An arginine on a strand of the target, a DUF3343 domain-containing protein from Fusobacterium, sat among acidic and aromatic side chains of the starting antibody Fv. All structures and binding outcomes described here were computed, and none was measured.

Target sequence: MVLEERFLVVSAESTHLVIKVEKTLQGENIECRIIPLPTEISANCGLAIKLDENYLEKVKEIIEKENLEVKISLVEKKGFKKNIINL

Starting antibody: VH: EVQLVQSGAEVKKPGSSVKVSCKASGYTFSNYYISWVRQAPGQGLEWMGEIILIFGFAYYAQKFQGRVTITADESTSTAYMELSSLRSEDTAVYYCARDSGGSYDGFQYWGQGTLVTVSS VL: NFMLTQPHSVSESPGKTVTISCTRSSGSVGSYFVQWYQQRPGSAPTTVIYRNDQRPSGVPDRFSGSIDSSSNSASLTISGLKTEDEADYYCQSDDHFNLVAVFGGGTKLTVL

Modelled complex:
């Protein structure tokens, strides 16, 4: 059986922006966590934020409202294969 | 029912390597992270590094960078920590601990510890 | 980088209340979660408080956690002390910039 996992990764071009985004999302009661940037995702800083895919619409609203310059990716993992979808 | 069961105690000579195992059960292994924390006799807890199982890569405290390698085998739900170029100050109990995969809940489950003794 | 500073030891009598401090050297203590672990001799640590003030299932409500912004510290408070509470206690928080789990130096609690 191949395990299937799906989650969001939010990336940005600076460490300070990643930290600001984490605090903003946590302030809106969104569970999230900073991780090392996955190698499959292109950005200028080595940090990213991982969170549950169910938060996608809320995260989009917050990013637009706060004018945060970030990228949102959907990561799908089936066994060892990963697919990255830029959202 | 979450359990982390570590391999047995080891006695090593300076300059050698040790590899400690941590077998997980009672949860979906890839949904969480595994950290390694050590404790020298009579000393406090010292974080060494962590593997993020869903991405399959590890990152380390700067003090251990270049000497520690953390890996995992998803088919056996087992994490490993290998420490090379051992010295007497590496004598410690080594713990694996489960870290949250999506929040900052700290280390809710710990292995029983593995004593590694480095002596001539 | 930051450090978490704890007293080396504290002691108190059964039935009384003890508070163990954990002072953060830089950055606001209120910006990042603090965990507390209990470690009895010869045993692995166990969580008594996480996310500043939350108790895991099975931890008695006489264990509580708090944050004080004015002193930049977290505190573990144990009321109604029992002899079984005699242990080492560690605070911990994550350094989000450096991706490191930071532990305090530990506090030995003696119940006289």
């Amino acid at each position: 059986m191949v395990l299937e996992e799906r989650f969001l990764v939010v990336s940005a071009e600076s460490t300070h922006l990643v930290i600001k985004v984490e605090k903003t999302l946590q302030g809106e009661n969104i569970e999230c966590r900073i991780i090392p940037l996955p190698t499959e995702i292109s950005a200028n800083c080595g940090l990213a934020i991982k969170l549950d895919e169910n938060y996608l619409e809320k995260v989009k609203e917050i990013i637009e409202k706060e004018n945060l310059e970030v990228k949102i990716s959907l990561v799908e993992k089936k066994g060892f294969k990963k697919n990255i979808i830029n959202l | 029912e979450v359990q982390l069961v570590q391999s047995g105690a080891e006695v090593k000579k300076p300059g050698s390597s040790v590899k400690v195992s941590c077998k997980a059960s009672g949860y979906t292994f890839s949904n969480y992270y595994i950290s390694w924390v050590r404790q020298a006799p009579g000393q406090g807890l010292e974080w060494m590094g962590e593997i993020i199982l869903i991405f399959g890569f590890a990152y380390y405290a700067q003090k251990f960078q270049g000497r520690v390698t953390i890996t995992a085998d998803e088919s056996t739900s087992t994490a490993y920590m290998e420490l090379s170029s051992l010295r007497s100050e590496d004598t410690a109990v080594y713990y694996c601990a489960r870290d949250s995969g999506g929040s900052y809940d700290g280390f809710q489950y710990w292995g029983q510890g593995t004593l590694v003794t480095v002596s001539s | 980088n930051f450090m978490l500073t704890q007293p080396h030891s504290v002691s108190e009598s059964p039935g009384k209340t003890v508070t163990i401090s954990c002072t953060r050297s830089s950055g606001s203590v209120g910006s990042y979660f603090v965990q507390w672990y209990q470690q009895r001799p010869g045993s692995a640590p166990t969580t008594v408080i996480y996310r500043n003030d939350q108790r895991p299932s099975g931890v008695p409500d006489r264990f509580s956690g708090s944050i004080d912004s004015s002193s930049n510290s977290a505190s573990l408070t144990i009321s109604g002390l029992k002899t079984e509470d005699e242990a080492d206690y560690y605070c911990q928080s994550d350094d989000h910039f450096n991706l490191v789990a930071v532990f305090g130096g530990g506090t030995k609690l003696t119940v006289l």

With each chain numbered sequentially, that arginine was Arg33. It formed salt bridges with heavy-chain Glu50 and Asp99 and lay against heavy-chain Tyr33 and Tyr104. Each variant was compared with the baseline, the best design up to that point.

## Light-chain His96Phe

Mutating light-chain histidine 96 to phenylalanine severely undermined the predicted interaction. In CDR-L3, the histidine had hydrogen-bonded to Glu22 on a target helix. The variant could not be placed reliably, so a poor fit of the larger, nonpolar ring was only an inference.

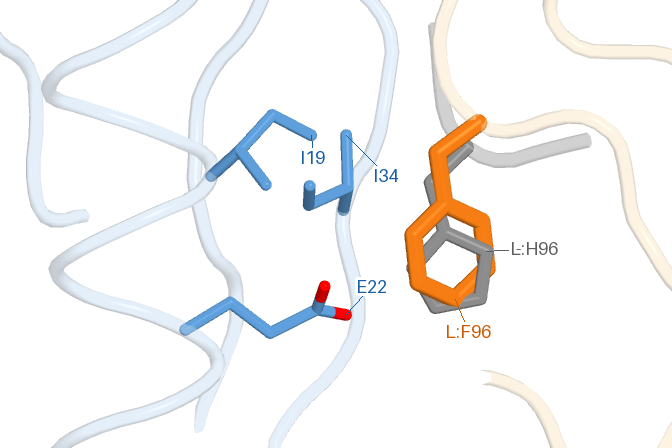
Light-chain histidine 96 (gray) to phenylalanine (orange), overlaid on the earlier pose, with target Ile19, Glu22 and Ile34 (blue). Dashes in these pictures mark polar contacts in a single prediction; a bond that most other predictions lack is treated as absent in the text.

## Heavy-chain Ser100Gln

The binder with heavy-chain serine 100 changed to glutamine roughly matched the baseline in predicted binding. This CDR-H3 serine had made a backbone hydrogen bond to target Arg33, whereas glutamine found no lasting contact. The bond appeared dispensable, but serine stayed.

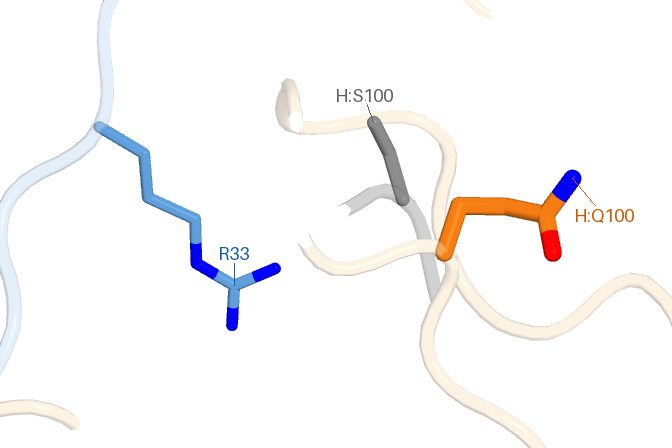
Heavy-chain serine 100 to glutamine, with target Arg33.

## Heavy-chain Gly102Tyr

For heavy-chain glycine 102 to tyrosine, computed binding was about level with the baseline. Glycine, in CDR-H3, had only grazed target Glu31, Cys32 and Arg33. Tyrosine reached target Phe7, Lys50, Leu51 and Asp52 and hydrogen-bonded to Cys32, backbone to backbone. Light-chain His96 also gained packing, but heavy-chain Ile54 and Tyr104 lost some, perhaps cancelling the benefit. Glycine remained.

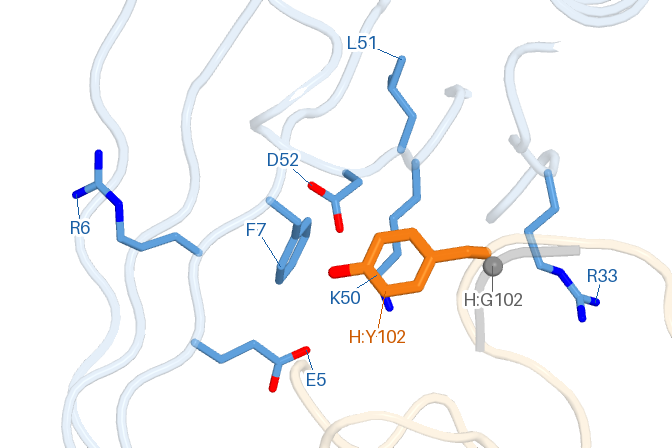
Heavy-chain glycine 102 to tyrosine, with target Phe7, Lys50, Leu51 and Asp52.

## Heavy-chain Ile54Asp

Changing heavy-chain isoleucine 54 to aspartate strengthened the modelled interaction. The CDR-H2 isoleucine had rested against target Glu5, Phe7 and Lys77. Aspartate kept the Phe7 contact and formed salt bridges with target Lys50 and Lys77. Pairing with two lysines apparently outweighed losses elsewhere, including the bridge from heavy-chain Glu74 to Lys77. This variant became the baseline.

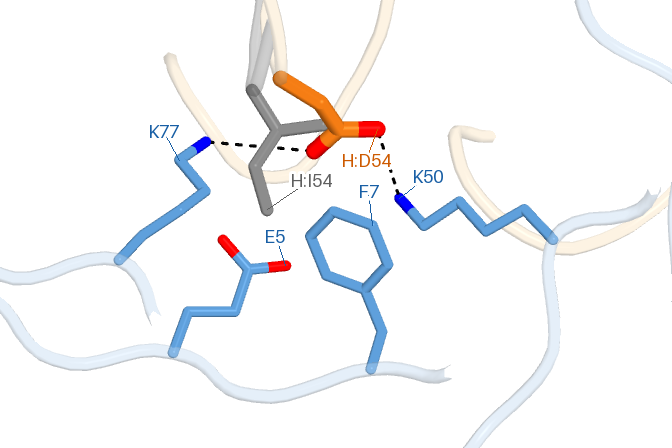
Heavy-chain isoleucine 54 to aspartate, with target Glu5, Phe7, Lys50 and Lys77.

## Heavy-chain Tyr104Asp

The binder carrying heavy-chain tyrosine 104 to aspartate was predicted to fall far short of the baseline. The CDR-H3 tyrosine had leaned on target Arg33 while hydrogen-bonding to Glu22 and the Ile34 backbone. No dependable pose emerged for aspartate, which was probably too short to do these jobs.

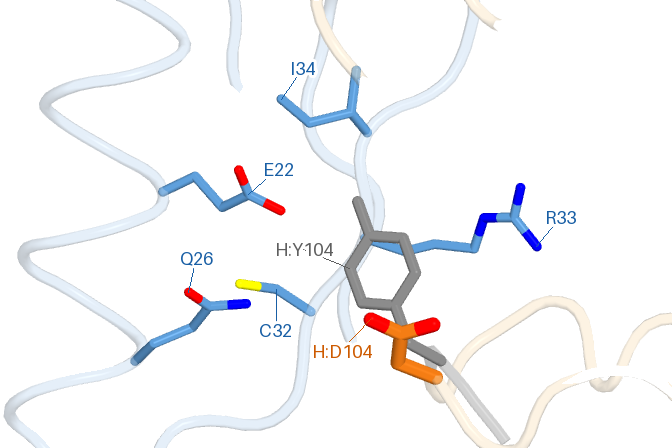
Heavy-chain tyrosine 104 to aspartate, overlaid on the earlier pose, with target Glu22, Arg33 and Ile34.

## Heavy-chain Phe57Val

For heavy-chain phenylalanine 57 to valine, the result was a large loss in predicted binding. The CDR-H2 ring had covered target Pro36 and Pro38. The variant's placement was uncertain, but aromatic faces pack well against prolines, and valine presumably offered too little surface.

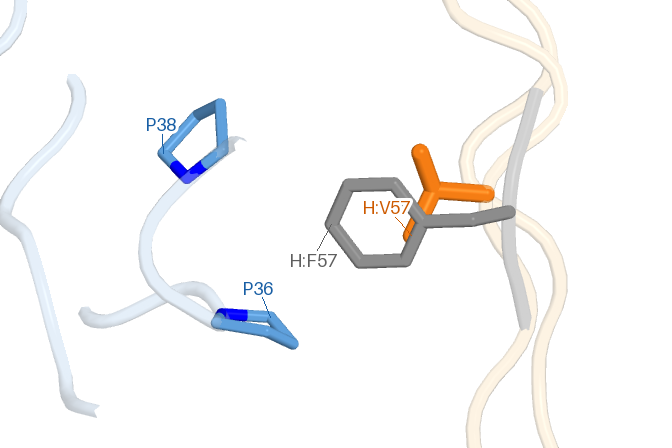
Heavy-chain phenylalanine 57 to valine, overlaid on the earlier pose, with target Pro36 and Pro38.

## Heavy-chain Asp54Met

Once heavy-chain aspartate 54 was mutated to methionine, the computed interaction was much weaker. Methionine still touched target Phe7 and Lys77, but both salt bridges vanished, as did the bond from heavy-chain Ser100 to target Arg33. Charge seemed to matter more here than nonpolar packing.

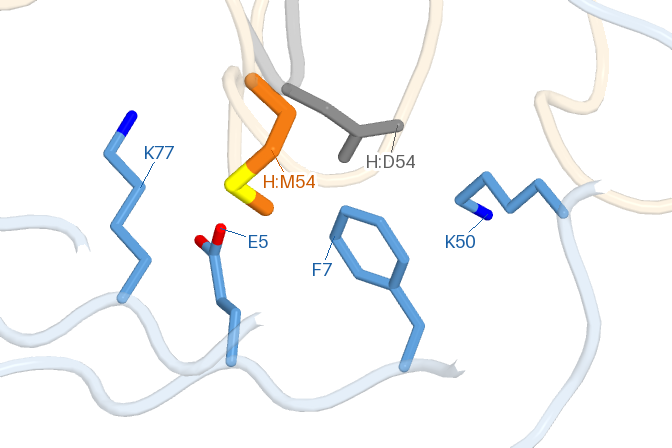
Heavy-chain aspartate 54 to methionine, with target Phe7, Lys50 and Lys77.

## Heavy-chain Phe57Glu

With heavy-chain phenylalanine 57 changed to glutamate, the binder greatly underperformed the baseline in the predictions. No trustworthy pose resulted. A carboxylate is costly to strip of water and was probably a poor substitute for the ring against target Pro36 and Pro38.

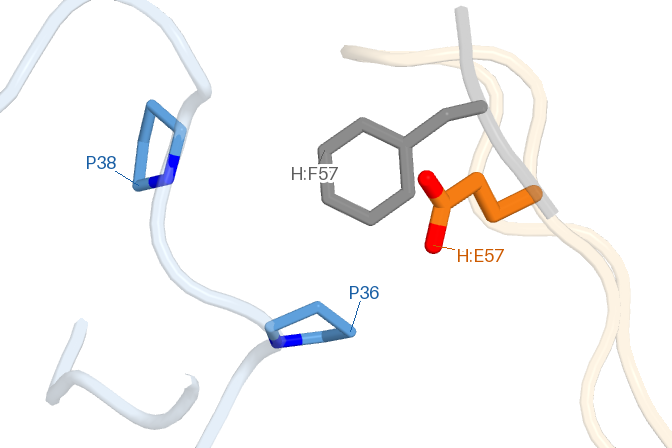
Heavy-chain phenylalanine 57 to glutamate, with target Pro36 and Pro38.

## Heavy-chain Gly101Tyr

Heavy-chain glycine 101 to tyrosine brought a loss in modelled binding. The CDR-H3 glycine had hydrogen-bonded to target Lys50 through its backbone. Tyrosine bonded to Lys50 and the target's Asp52 backbone and touched Leu51. However, salt bridges from heavy-chain Asp54 to target Lys77 and from light-chain Arg51 to target Glu31 disappeared, suggesting that accommodating the ring cost more than it returned.

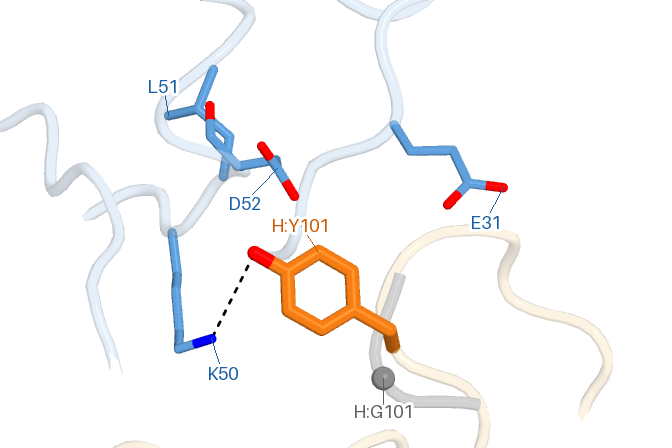
Heavy-chain glycine 101 to tyrosine, overlaid in the new pose, with target Glu31, Lys50, Leu51 and Asp52.

## Heavy-chain Tyr104Arg

Mutating heavy-chain tyrosine 104 to arginine weakened the predicted interaction. Arginine still lay against target Arg33, but brought a like charge close and lacked tyrosine's hydrogen bonds to target Glu22 and Ile34. A new bond from heavy-chain Ser103 to target Glu31 apparently could not compensate.

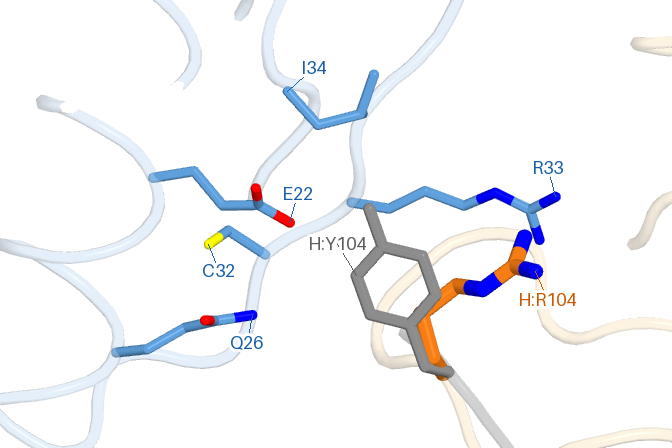
Heavy-chain tyrosine 104 to arginine, with target Glu22, Arg33 and Ile34.

## Light-chain Ser31Ile

The binder with light-chain serine 31 changed to isoleucine trailed the baseline in computed affinity. Serine, in CDR-L1, had only brushed target Lys23, whereas isoleucine packed against it. The contacts did not explain the loss.

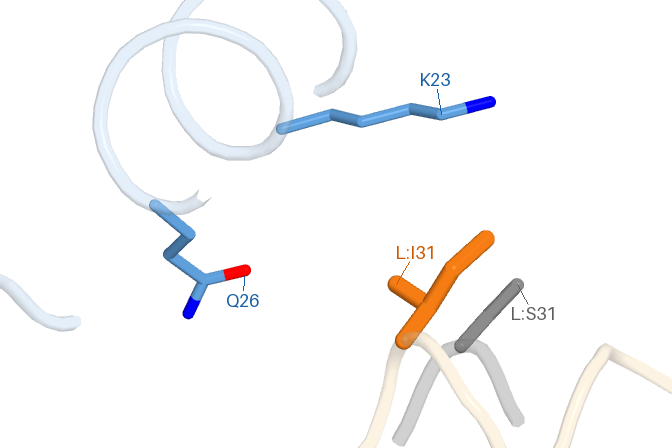
Light-chain serine 31 to isoleucine, with target Lys23 and Gln26.

## Heavy-chain Gly102Tyr with Asp54

For heavy-chain glycine 102 to tyrosine, now alongside Asp54, the result was a gain in predicted binding. Where glycine had skimmed the surface, tyrosine again met target Phe7, Lys50, Leu51 and Asp52 and bonded to the Cys32 backbone. This time it also hydrogen-bonded to target Glu5. Heavy-chain Tyr59 gained a bond to target Arg33, while heavy-chain Gly101 lost its bond to Lys50.

The same mutation had been neutral with heavy-chain Ile54, so its value appeared to depend on the aspartate, which shared its partners Phe7 and Lys50. It was carried forward.

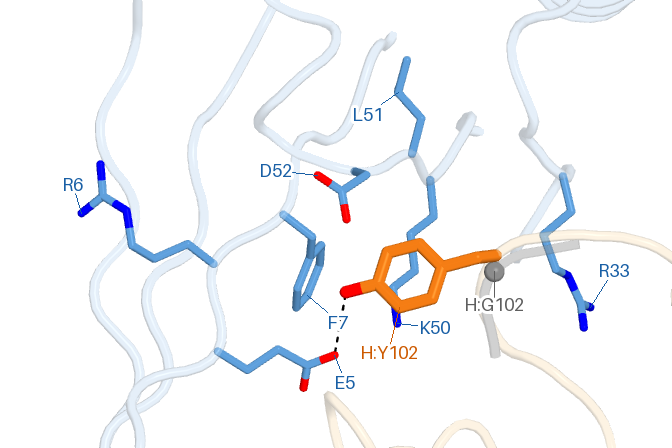
Heavy-chain glycine 102 to tyrosine, with target Glu5, Phe7, Lys50, Leu51 and Asp52.

## Light-chain His96Thr

Changing light-chain histidine 96 to threonine roughly preserved the modelled interaction. Histidine had bonded to target Glu22 and rested on Ile34, while threonine scarcely reached either. The hydrogen bond thus seemed expendable, pointing to size or nonpolar character as phenylalanine's problem. Histidine stayed.

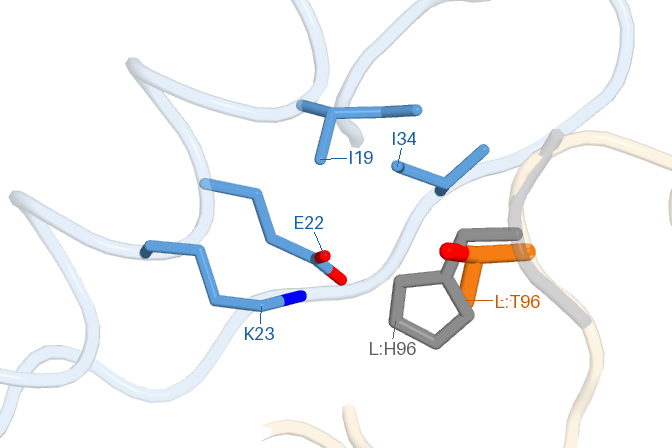
Light-chain histidine 96 to threonine, with target Ile19, Glu22 and Ile34.

## Heavy-chain Phe55Asp

The binder carrying heavy-chain phenylalanine 55 to aspartate fell far below the baseline in predicted binding. This CDR-H2 ring had nestled among target Phe7, Pro38, Glu40, Val75 and Lys82. The variant had no reliable pose, but a small, charged group probably could not replace such broad packing.

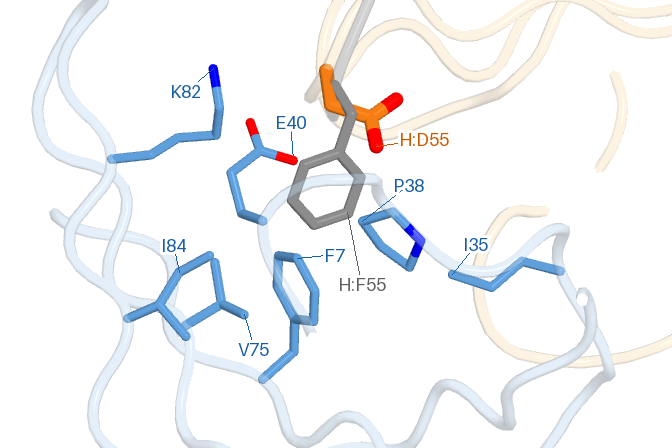
Heavy-chain phenylalanine 55 to aspartate, overlaid on the earlier pose, with target Phe7, Pro38, Val75 and Lys82.

## Light-chain Phe97His

For light-chain phenylalanine 97 to histidine, computed binding was near parity with the baseline. The CDR-L3 phenylalanine had contacted target Thr15, His16 and Ile19. Histidine kept only Ile19, and light-chain Ser31 lost a backbone bond to target Lys23. This patch seemed forgiving, but phenylalanine was retained.

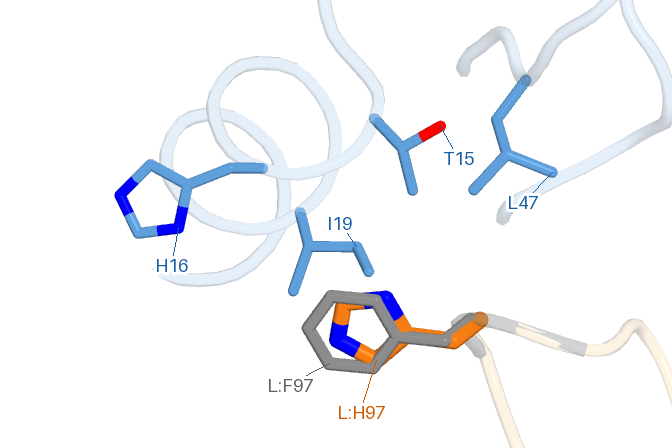
Light-chain phenylalanine 97 to histidine, with target Thr15, His16 and Ile19.

## Heavy-chain Gly101Ser

Once heavy-chain glycine 101 was mutated to serine, the predicted interaction grew stronger. Glycine by then made only glancing contact with target Arg33 and Lys50, whereas serine packed against Lys50 and hydrogen-bonded to it. Heavy-chain Ile52 regained target Ile35, though heavy-chain Ser30 lost a backbone bond to target Lys77. A small hydroxyl side chain plausibly reached the lysine without the disruption seen with tyrosine. Serine joined the baseline.

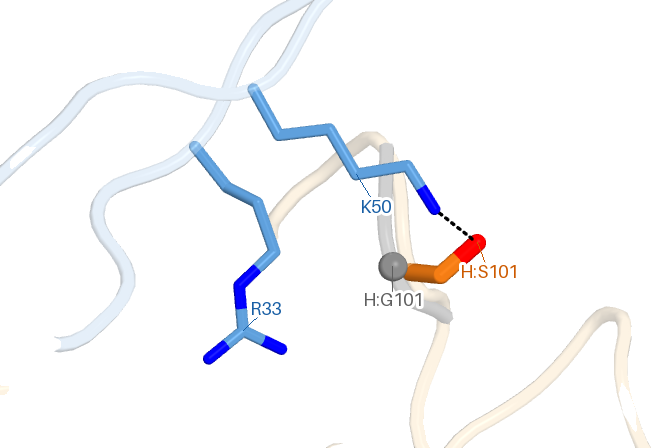
Heavy-chain glycine 101 to serine, with target Arg33 and Lys50.

## Light-chain His96Trp

With light-chain histidine 96 changed to tryptophan, the binder was predicted to underperform the baseline by a wide margin. Histidine had engaged target Glu22, but tryptophan lay against Lys23 and Gly27 instead. Heavy-chain Ile52 and Phe55 lost some packing, and Asp54 lost its bridge to target Lys77, suggesting that the bulky ring shifted the wider interface.

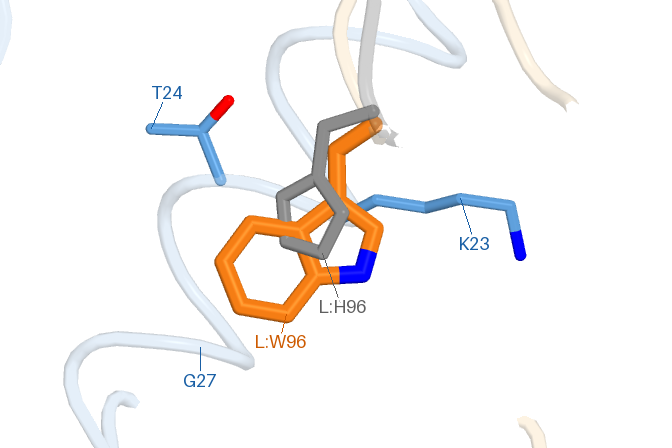
Light-chain histidine 96 to tryptophan, overlaid in the new pose, with target Lys23, Thr24 and Gly27.

## What the predictions favored

The best design combined three heavy-chain mutations: isoleucine 54 to aspartate, glycine 101 to serine and glycine 102 to tyrosine. It ranked far above the start in predicted binding, with a confidently modelled interface.

Final antibody: VH: EVQLVQSGAEVKKPGSSVKVSCKASGYTFSNYYISWVRQAPGQGLEWMGEIILDFGFAYYAQKFQGRVTITADESTSTAYMELSSLRSEDTAVYYCARDSSYSYDGFQYWGQGTLVTVSS VL: NFMLTQPHSVSESPGKTVTISCTRSSGSVGSYFVQWYQQRPGSAPTTVIYRNDQRPSGVPDRFSGSIDSSSNSASLTISGLKTEDEADYYCQSDDHFNLVAVFGGGTKLTVL

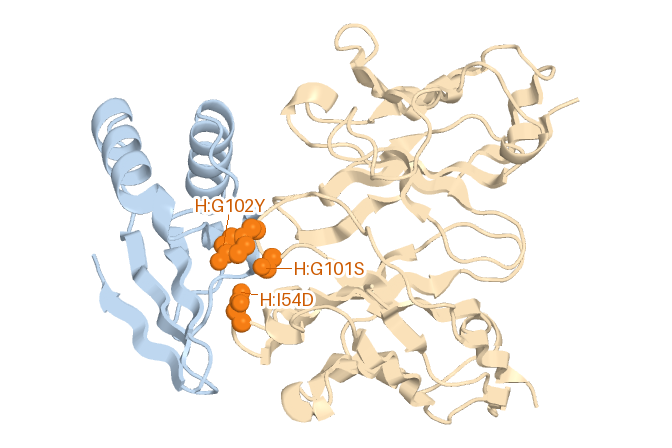
The final complex, with the target pale blue, the binder pale orange and side chains differing from the start as orange spheres.

The predictions favored aromatic heavy-chain residues: Phe55 and Phe57 over the target's Phe7, Pro36 and Pro38, and Tyr104 spanning target Glu22, Arg33 and Ile34. Heavy-chain Glu50 and Asp99 paired with Arg33, though neither was varied. Around target Lys50 and Lys77, the preferred heavy-chain arrangement was an acid at 54, a small polar residue at 101 and, with that acid present, tyrosine at 102.

Heavy-chain 100 and light-chain 97 each tolerated the one substitution tried, and light-chain 96 accepted histidine or threonine. The predictions argued against removing the rings at heavy-chain 55, 57 or 104, making heavy-chain 54 or light-chain 31 hydrophobic, and placing large rings at heavy-chain 101 or light-chain 96.